The surface that this nanobody covers is made mostly of β-strands, bordered by loops and a piece of helix, and it mixes aromatic side chains with polar ones. It belongs to a small secreted protein from the leotiomyceta group of fungi, and the sequence shown may be just one domain of it. All structures here are computed rather than measured, and each gain or loss in binding reflects how a prediction rates the variant's interface.

The target sequence is: MQYSTILAILATATSSLAAPLASAQPTWTIQDFQRTCATDGTSCNYSYAINTNDGSAATKCTYTVTGTSADPAARKAYQDVSCGNYRIGSTWSGQFGADHGFQTLSVVNGAKIVYPAYTDAQLASGGVVKPDQSYEAQPWP

The starting nanobody is: EVQLVESGGGLVQAGGSLRLSCVASGIRPNLAPMAWYRQPPGNERDWVATILQGTTLYADSVKGRFTVSRDNAKNTLYLQMNSLEPEDTATYYCWDIIKQIWGQGTLVTVSS

Residues are numbered sequentially along each chain, not by an antibody scheme. In the starting model, the binder's A35, Y37, W47, T50 and I97 gather around the target's F96. In CDR2, L52 lies against the target's A117, Q53 against its S134 and Y135, and L57 against its H100 and T119. P29 of CDR1 reaches the target's E136 and Q138, and I98 of CDR3 rests on its Y115. Each trial alters the template, meaning the best design so far, and is compared with it.

The first trial, P29S+L52E, is strongly disfavored by the calculation. Serine does not keep the proline's contacts with the target's E136 and Q138. Glutamate gives up the leucine's packing on the target's A117 and hydrogen-bonds to its H100 instead, with the binder in a different pose. A carboxylate is a poor partner for an alanine methyl group, which may explain the move, although either change could contribute.

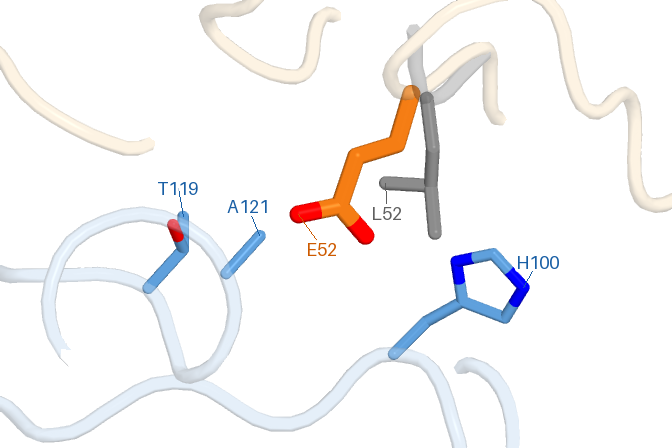
L52E near the target's H100, T119 and A121, with the old binder laid onto the new pose; in the close-ups the old side chain is gray, the new one orange and the target's residues blue. Each close-up shows one of several predicted models, with close polar atoms joined by dashes; the text goes by what most predictions agree on, which may be fewer bonds.

With Q53D+I97T, computed binding drops steeply, and the binder has no reliable placement. In the template, Q53 hydrogen-bonds to the backbone of the target's S134 and leans on its Y135, while I97 touches its F96. Aspartate is shorter than glutamine and charged, and threonine is smaller and more polar than isoleucine, so both changes plausibly offer less to an aromatic neighbor.

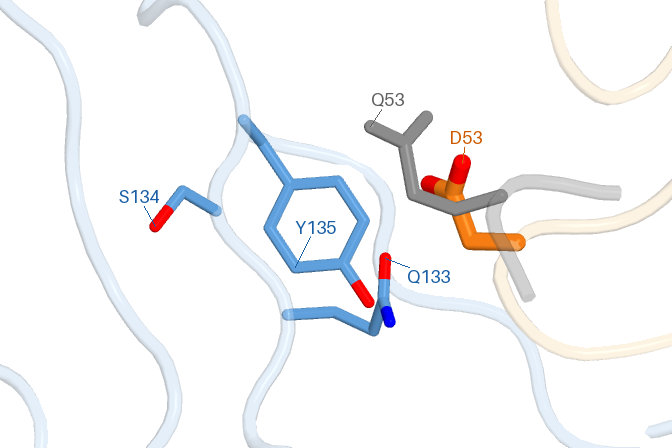
Q53D beside the target's Q133, S134 and Y135.

Q53H+L57M is predicted to bind better. Histidine keeps the bond to the backbone of the target's S134 and the contact with its Y135, and also packs against its Q133. A flat ring that can hydrogen-bond seems well suited to a strand offering both backbone groups and a tyrosine. Methionine takes over the leucine's contacts with the target's H100 and T119. Elsewhere, the binder's L52 gains the target's F102 and Y118, and its R28 meets the target's P139. The credit cannot be divided, and both changes enter the template.

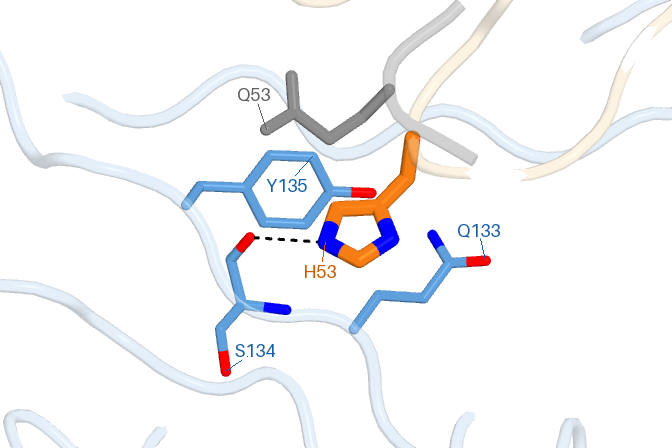
Q53H with the target's Q133, S134 and Y135.

Computed binding goes down sharply for P29L+T55I. Leucine finds no lasting partner where proline only grazed the target. Isoleucine still lies against the target's T119 and Q122, but lacks the hydroxyl through which threonine bonded to Q122. The pose shifts, bringing new CDR1 contacts with the target's Y135 and E136 while parting the binder's A35 from the target's F96 and its L52 from Y118. The lost bond, the added bulk or the altered CDR1 could each be responsible.

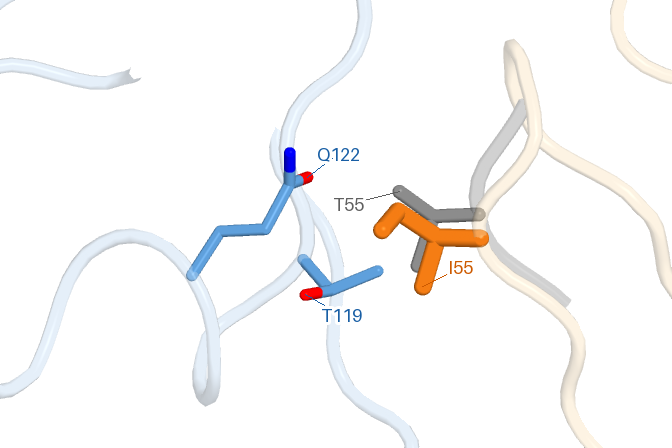
T55I next to the target's T119 and Q122.

The calculation heavily disfavors R28K+T50L+H53D+W95F. Lysine loses the arginine's contact with the target's P139, and position 95 only brushes the target before and after. Leucine at 50 touches the target's F102 as well as its F96. Aspartate at 53 retains the target's S134 and Y135, and trades packing on Q133 for a backbone hydrogen bond. The binder's T55, however, loses its contact with the target's T119 and its bond to Q122. These mixed effects do not readily explain so large a fall, though this is the second unfavorable variant carrying D53.

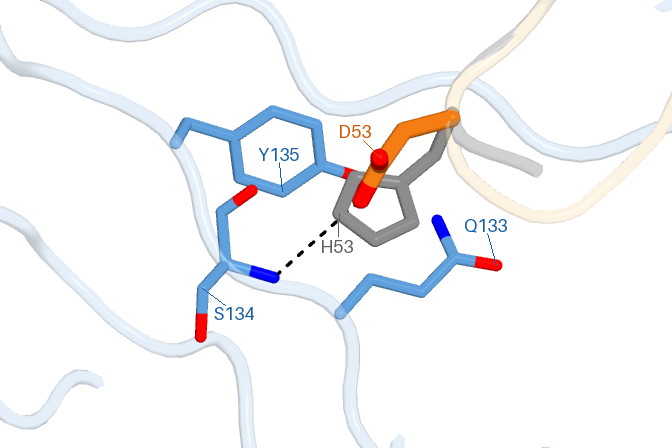
H53D alongside the target's Q133, S134 and Y135.

R28A+N30S+L52M+Y58Q is predicted to diminish binding. Alanine at 28 touches the target's Q25 instead of its P139, while positions 30 and 58 had little contact to lose. Methionine at 52 keeps the target's F102 and T119 but lets go of its A117 and Y118, and the binder's A35 comes away from the target's F96. An unbranched chain may fill this spot less well than leucine despite being hydrophobic, but the trial does not test that alone.

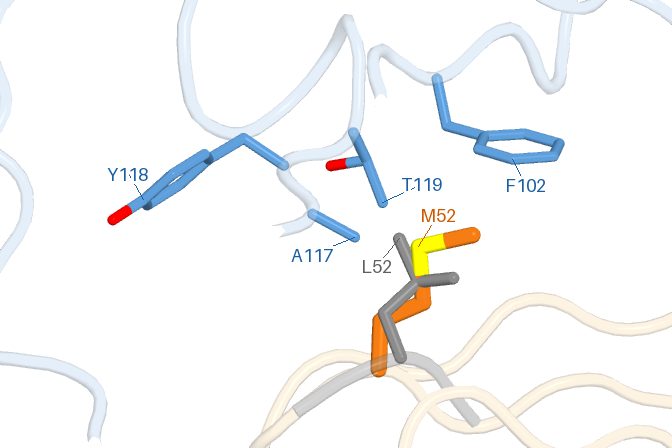
L52M among the target's F102, A117, Y118 and T119.

For R28G+P29A+N30D+T55A, computed binding goes up. The three CDR1 positions make only glancing contact or none, and the arginine's contact with the target's P139 disappears. Alanine at 55 still touches the target's Q122 but gives up T119 and the hydrogen bond. In a shifted pose, the backbone of the binder's G54 bonds to Q122 instead and its M57 reaches the target's F102, while its H53 loses the bond to the target's S134. Smaller side chains may let the loops settle more comfortably. The threonine hydroxyl is evidently dispensable in this setting, which makes its loss a less convincing explanation for the variant with T55I. All four changes are carried forward.

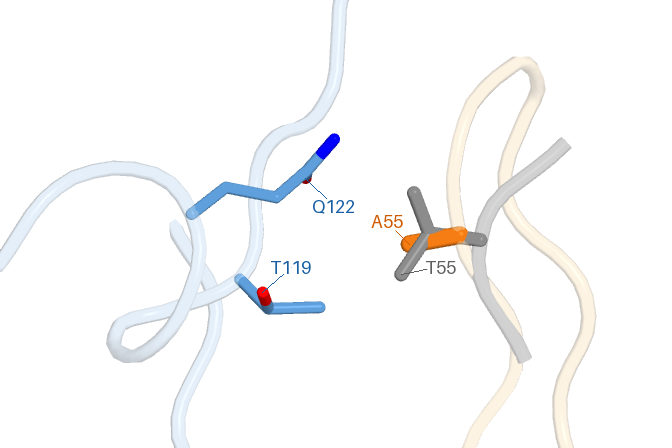
T55A with the target's T119 and Q122.

L52G+G54N is predicted to bind much worse, and no dependable pose emerges. Glycine removes the side chain that covered the target's A117 and Y118. Asparagine replaces the glycine whose backbone bonded to the target's Q122, and may restrict the shape of the loop. Stripping away a hydrophobic contact is a likely cost, but the two effects cannot be separated.

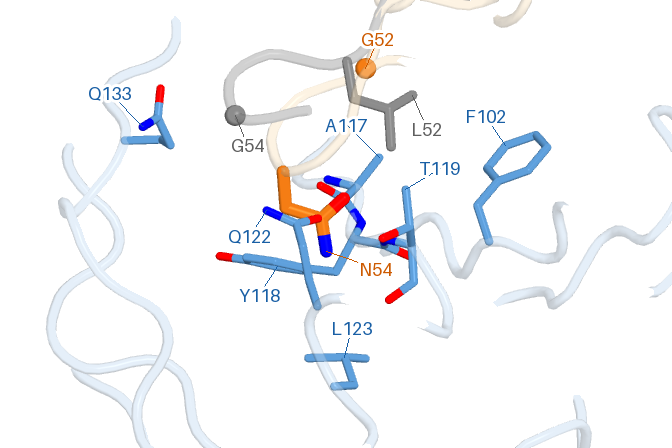
L52G and G54N, with the variant laid onto the earlier design's pose, near the target's F102, A117, Y118, T119 and Q122.

A35D+T50M brings a large fall in computed binding and leaves the binder's position uncertain. Both original residues are small and sit against the target's F96. Aspartate would put a charge beside that ring, where shedding water is costly, and methionine needs more room than threonine. Either could spoil the recess that receives the phenylalanine.

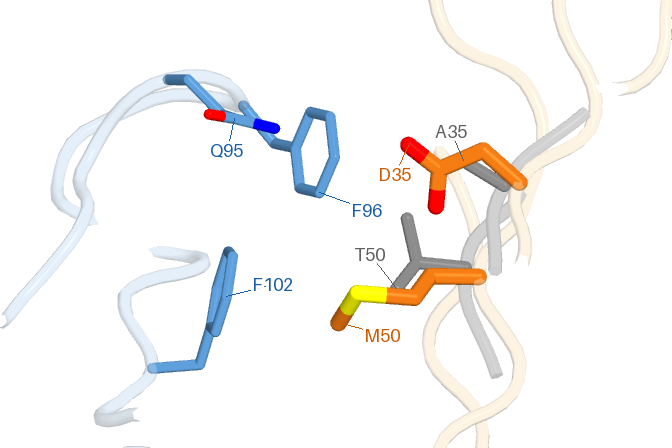
T50M and A35D around the target's Q95, F96 and F102.

The calculation also strongly disfavors L52Q+H53V, for which it cannot settle on a complex. Glutamine brings a polar amide to the place where leucine met the target's A117 and Y118. Valine has neither the reach nor the flat face that histidine presented to the target's Q133 and Y135. Two neighboring supports are probably weakened together.

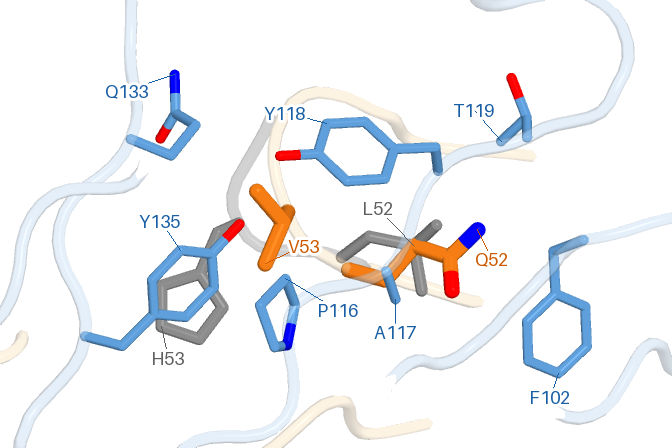
L52Q and H53V, with the variant laid onto the earlier design's pose, beside the target's F102, A117, Y118, Q133 and Y135.

G28S+A35P+T50K+L52W is predicted to diminish binding greatly, again without a trustworthy pose. Position 28 hardly touched the target, but the other three carried packing contacts. Proline can distort the binder's strand beside the target's F96, lysine brings a long charged chain to the same ring, and tryptophan may be too large for the space over the target's A117. Any of these might suffice.

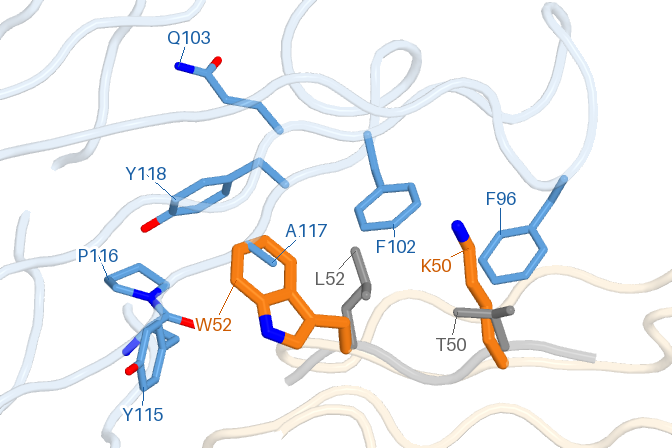
L52W and T50K, with the variant laid onto the earlier design's pose, near the target's F96, F102, Y115, A117 and Y118.

With G54T+A55L, computed binding is far lower. Position 54 loses its backbone bond to the target's Q122, which leucine at 55 continues to touch. The pose moves, restoring the bond from the binder's H53 to the target's S134 and bringing its I98 onto the target's T104. In exchange, the binder's L52 leaves the target's Y118, and its M57 leaves F102 and T119. Together with the earlier T55I, this suggests that a bulky residue at 55 displaces CDR2, though neither was tried alone.

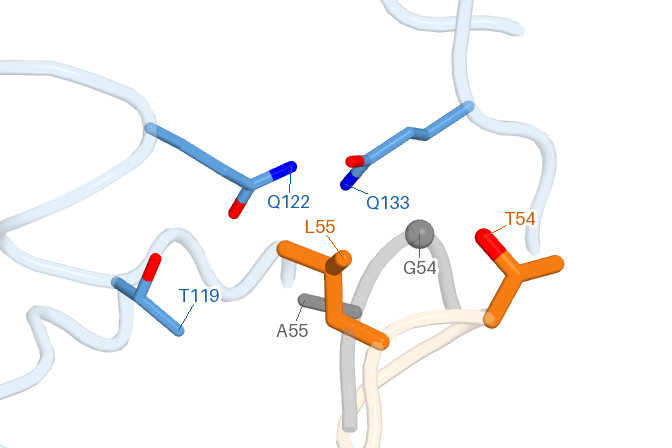
A55L and G54T by the target's T119, Q122 and Q133.

L52P+H53W+G54Y+Y58D is heavily disfavored by the calculation. In a displaced pose, proline at 52 touches the target's F102 and T119 rather than its A117 and Y118. Tryptophan keeps the same partners as histidine, the target's Q133 and Y135. Tyrosine at 54 loses the bond to the target's Q122 without finding a replacement, and position 58 stays marginal. A proline followed by two large rings may reshape the loop too much.

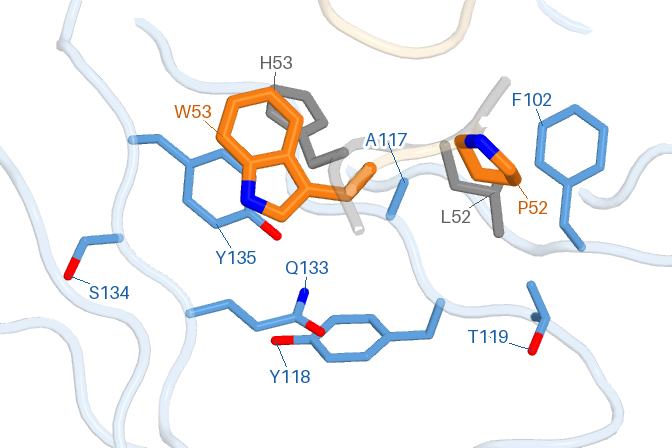
L52P and H53W with the target's F102, A117, Y118, T119, Q133 and Y135.

Computed binding goes down markedly with A29P+M57V. The restored proline skims the target's E136 and Q138, just as alanine did. Valine holds on to the target's H100 but not to F102 or T119, and the pose shifts, although the binder's H53 regains its bond to the target's S134. The contacts point to position 57, where a short, branched side chain seems unable to span H100 and T119 as leucine and methionine do.

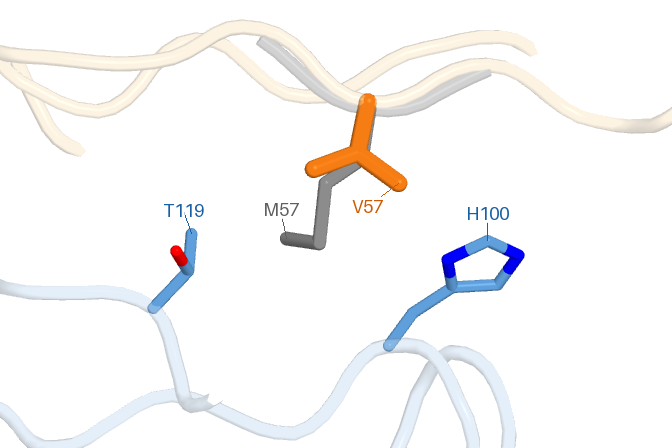
M57V near the target's H100 and T119, with the old binder laid onto the new pose.

G28A+L52V is predicted to bind worse. Alanine gains a contact with the target's Q25 and a backbone hydrogen bond to its Q138. Valine keeps the target's A117 and Y118 and adds F102 and T119, and the binder's I98 picks up the target's T104. Yet the accompanying shift pulls the binder's G54 and A55 off the target's Q122, and its M57 off F102. Perhaps the shorter side chain reaches its partners at the expense of the rest of the loop.

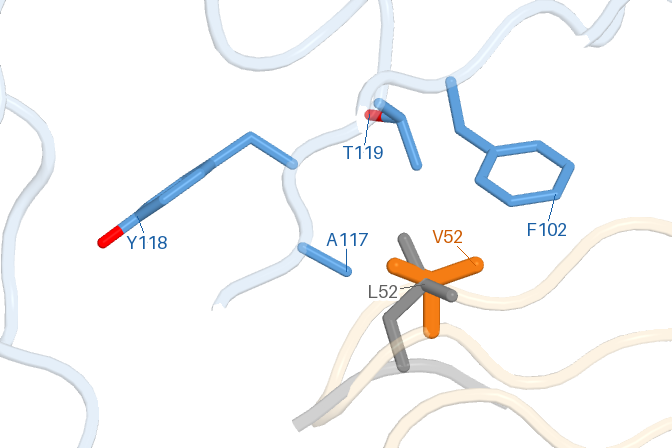
L52V among the target's F102, A117, Y118 and T119.

P33N+G54D is predicted to boost binding. Proline scarcely touched the target's A117, whereas asparagine hydrogen-bonds to the backbone of its Y115, a good use for an amide beside exposed strand backbone. Aspartate at 54 makes no stable contact and loses the bond to the target's Q122. As the pose adjusts, the binder's A32 meets the target's Y135 and its H53 bonds to S134 again, while its L52, A55 and M57 release the target's Y118, Q122 and F102, respectively. N33 is the more visible contributor but is not isolated. Glycine at 54 proves not to be essential, so the earlier losses with substitutions there may owe much to the accompanying changes. Both changes join the template.

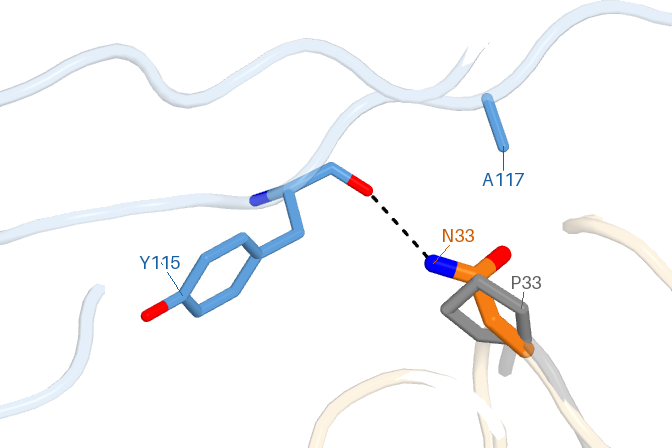
P33N beside the target's Y115 and A117.

This design is the best overall and is predicted to bind far better than the starting nanobody, with a confidently modelled interface. It carries R28G+P29A+N30D+P33N+Q53H+G54D+T55A+L57M, and in its model D30 also hydrogen-bonds to the target's Q138.

Its sequence is: EVQLVESGGGLVQAGGSLRLSCVASGIGADLANMAWYRQPPGNERDWVATILHDATMYADSVKGRFTVSRDNAKNTLYLQMNSLEPEDTATYYCWDIIKQIWGQGTLVTVSS

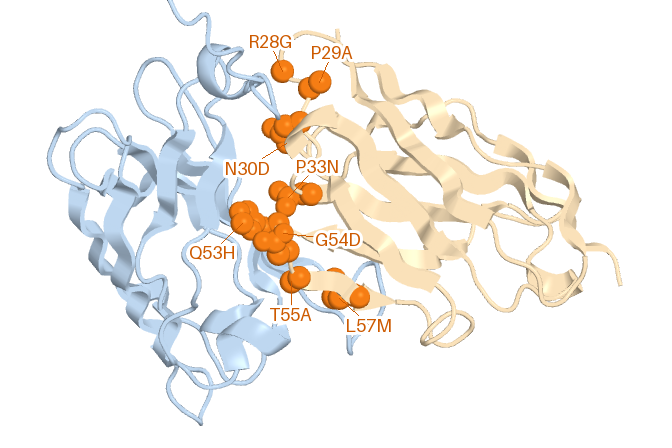
The whole final complex, with the target pale blue, the binder pale orange and the side chains that differ from the start as orange spheres.

For this target, the predictions favor an uncharged recess around its F96, formed by the binder's A35, Y37, W47, T50 and I97, with 35 and 50 kept small. They favor leucine at 52 over the target's A117 and F102, since every variant replacing it fares worse. Position 57 suits a long hydrophobic chain that spans the target's H100 and T119, and I98 supplies nonpolar contact with its Y115. Along the strands, the preferred partners can hydrogen-bond to backbone: histidine at 53 against the target's Q133, S134 and Y135, and asparagine at 33 beside its Y115. Small residues serve at 28, 29 and 55, and aspartate is accommodated at 30 and 54.

The calculations discourage charge or extra bulk beside the target's F96, aspartate at the binder's position 53, large side chains at 55 and a short one at 57. Because every trial combines changes, these preferences are inferences, and they are firmest where several variants agree.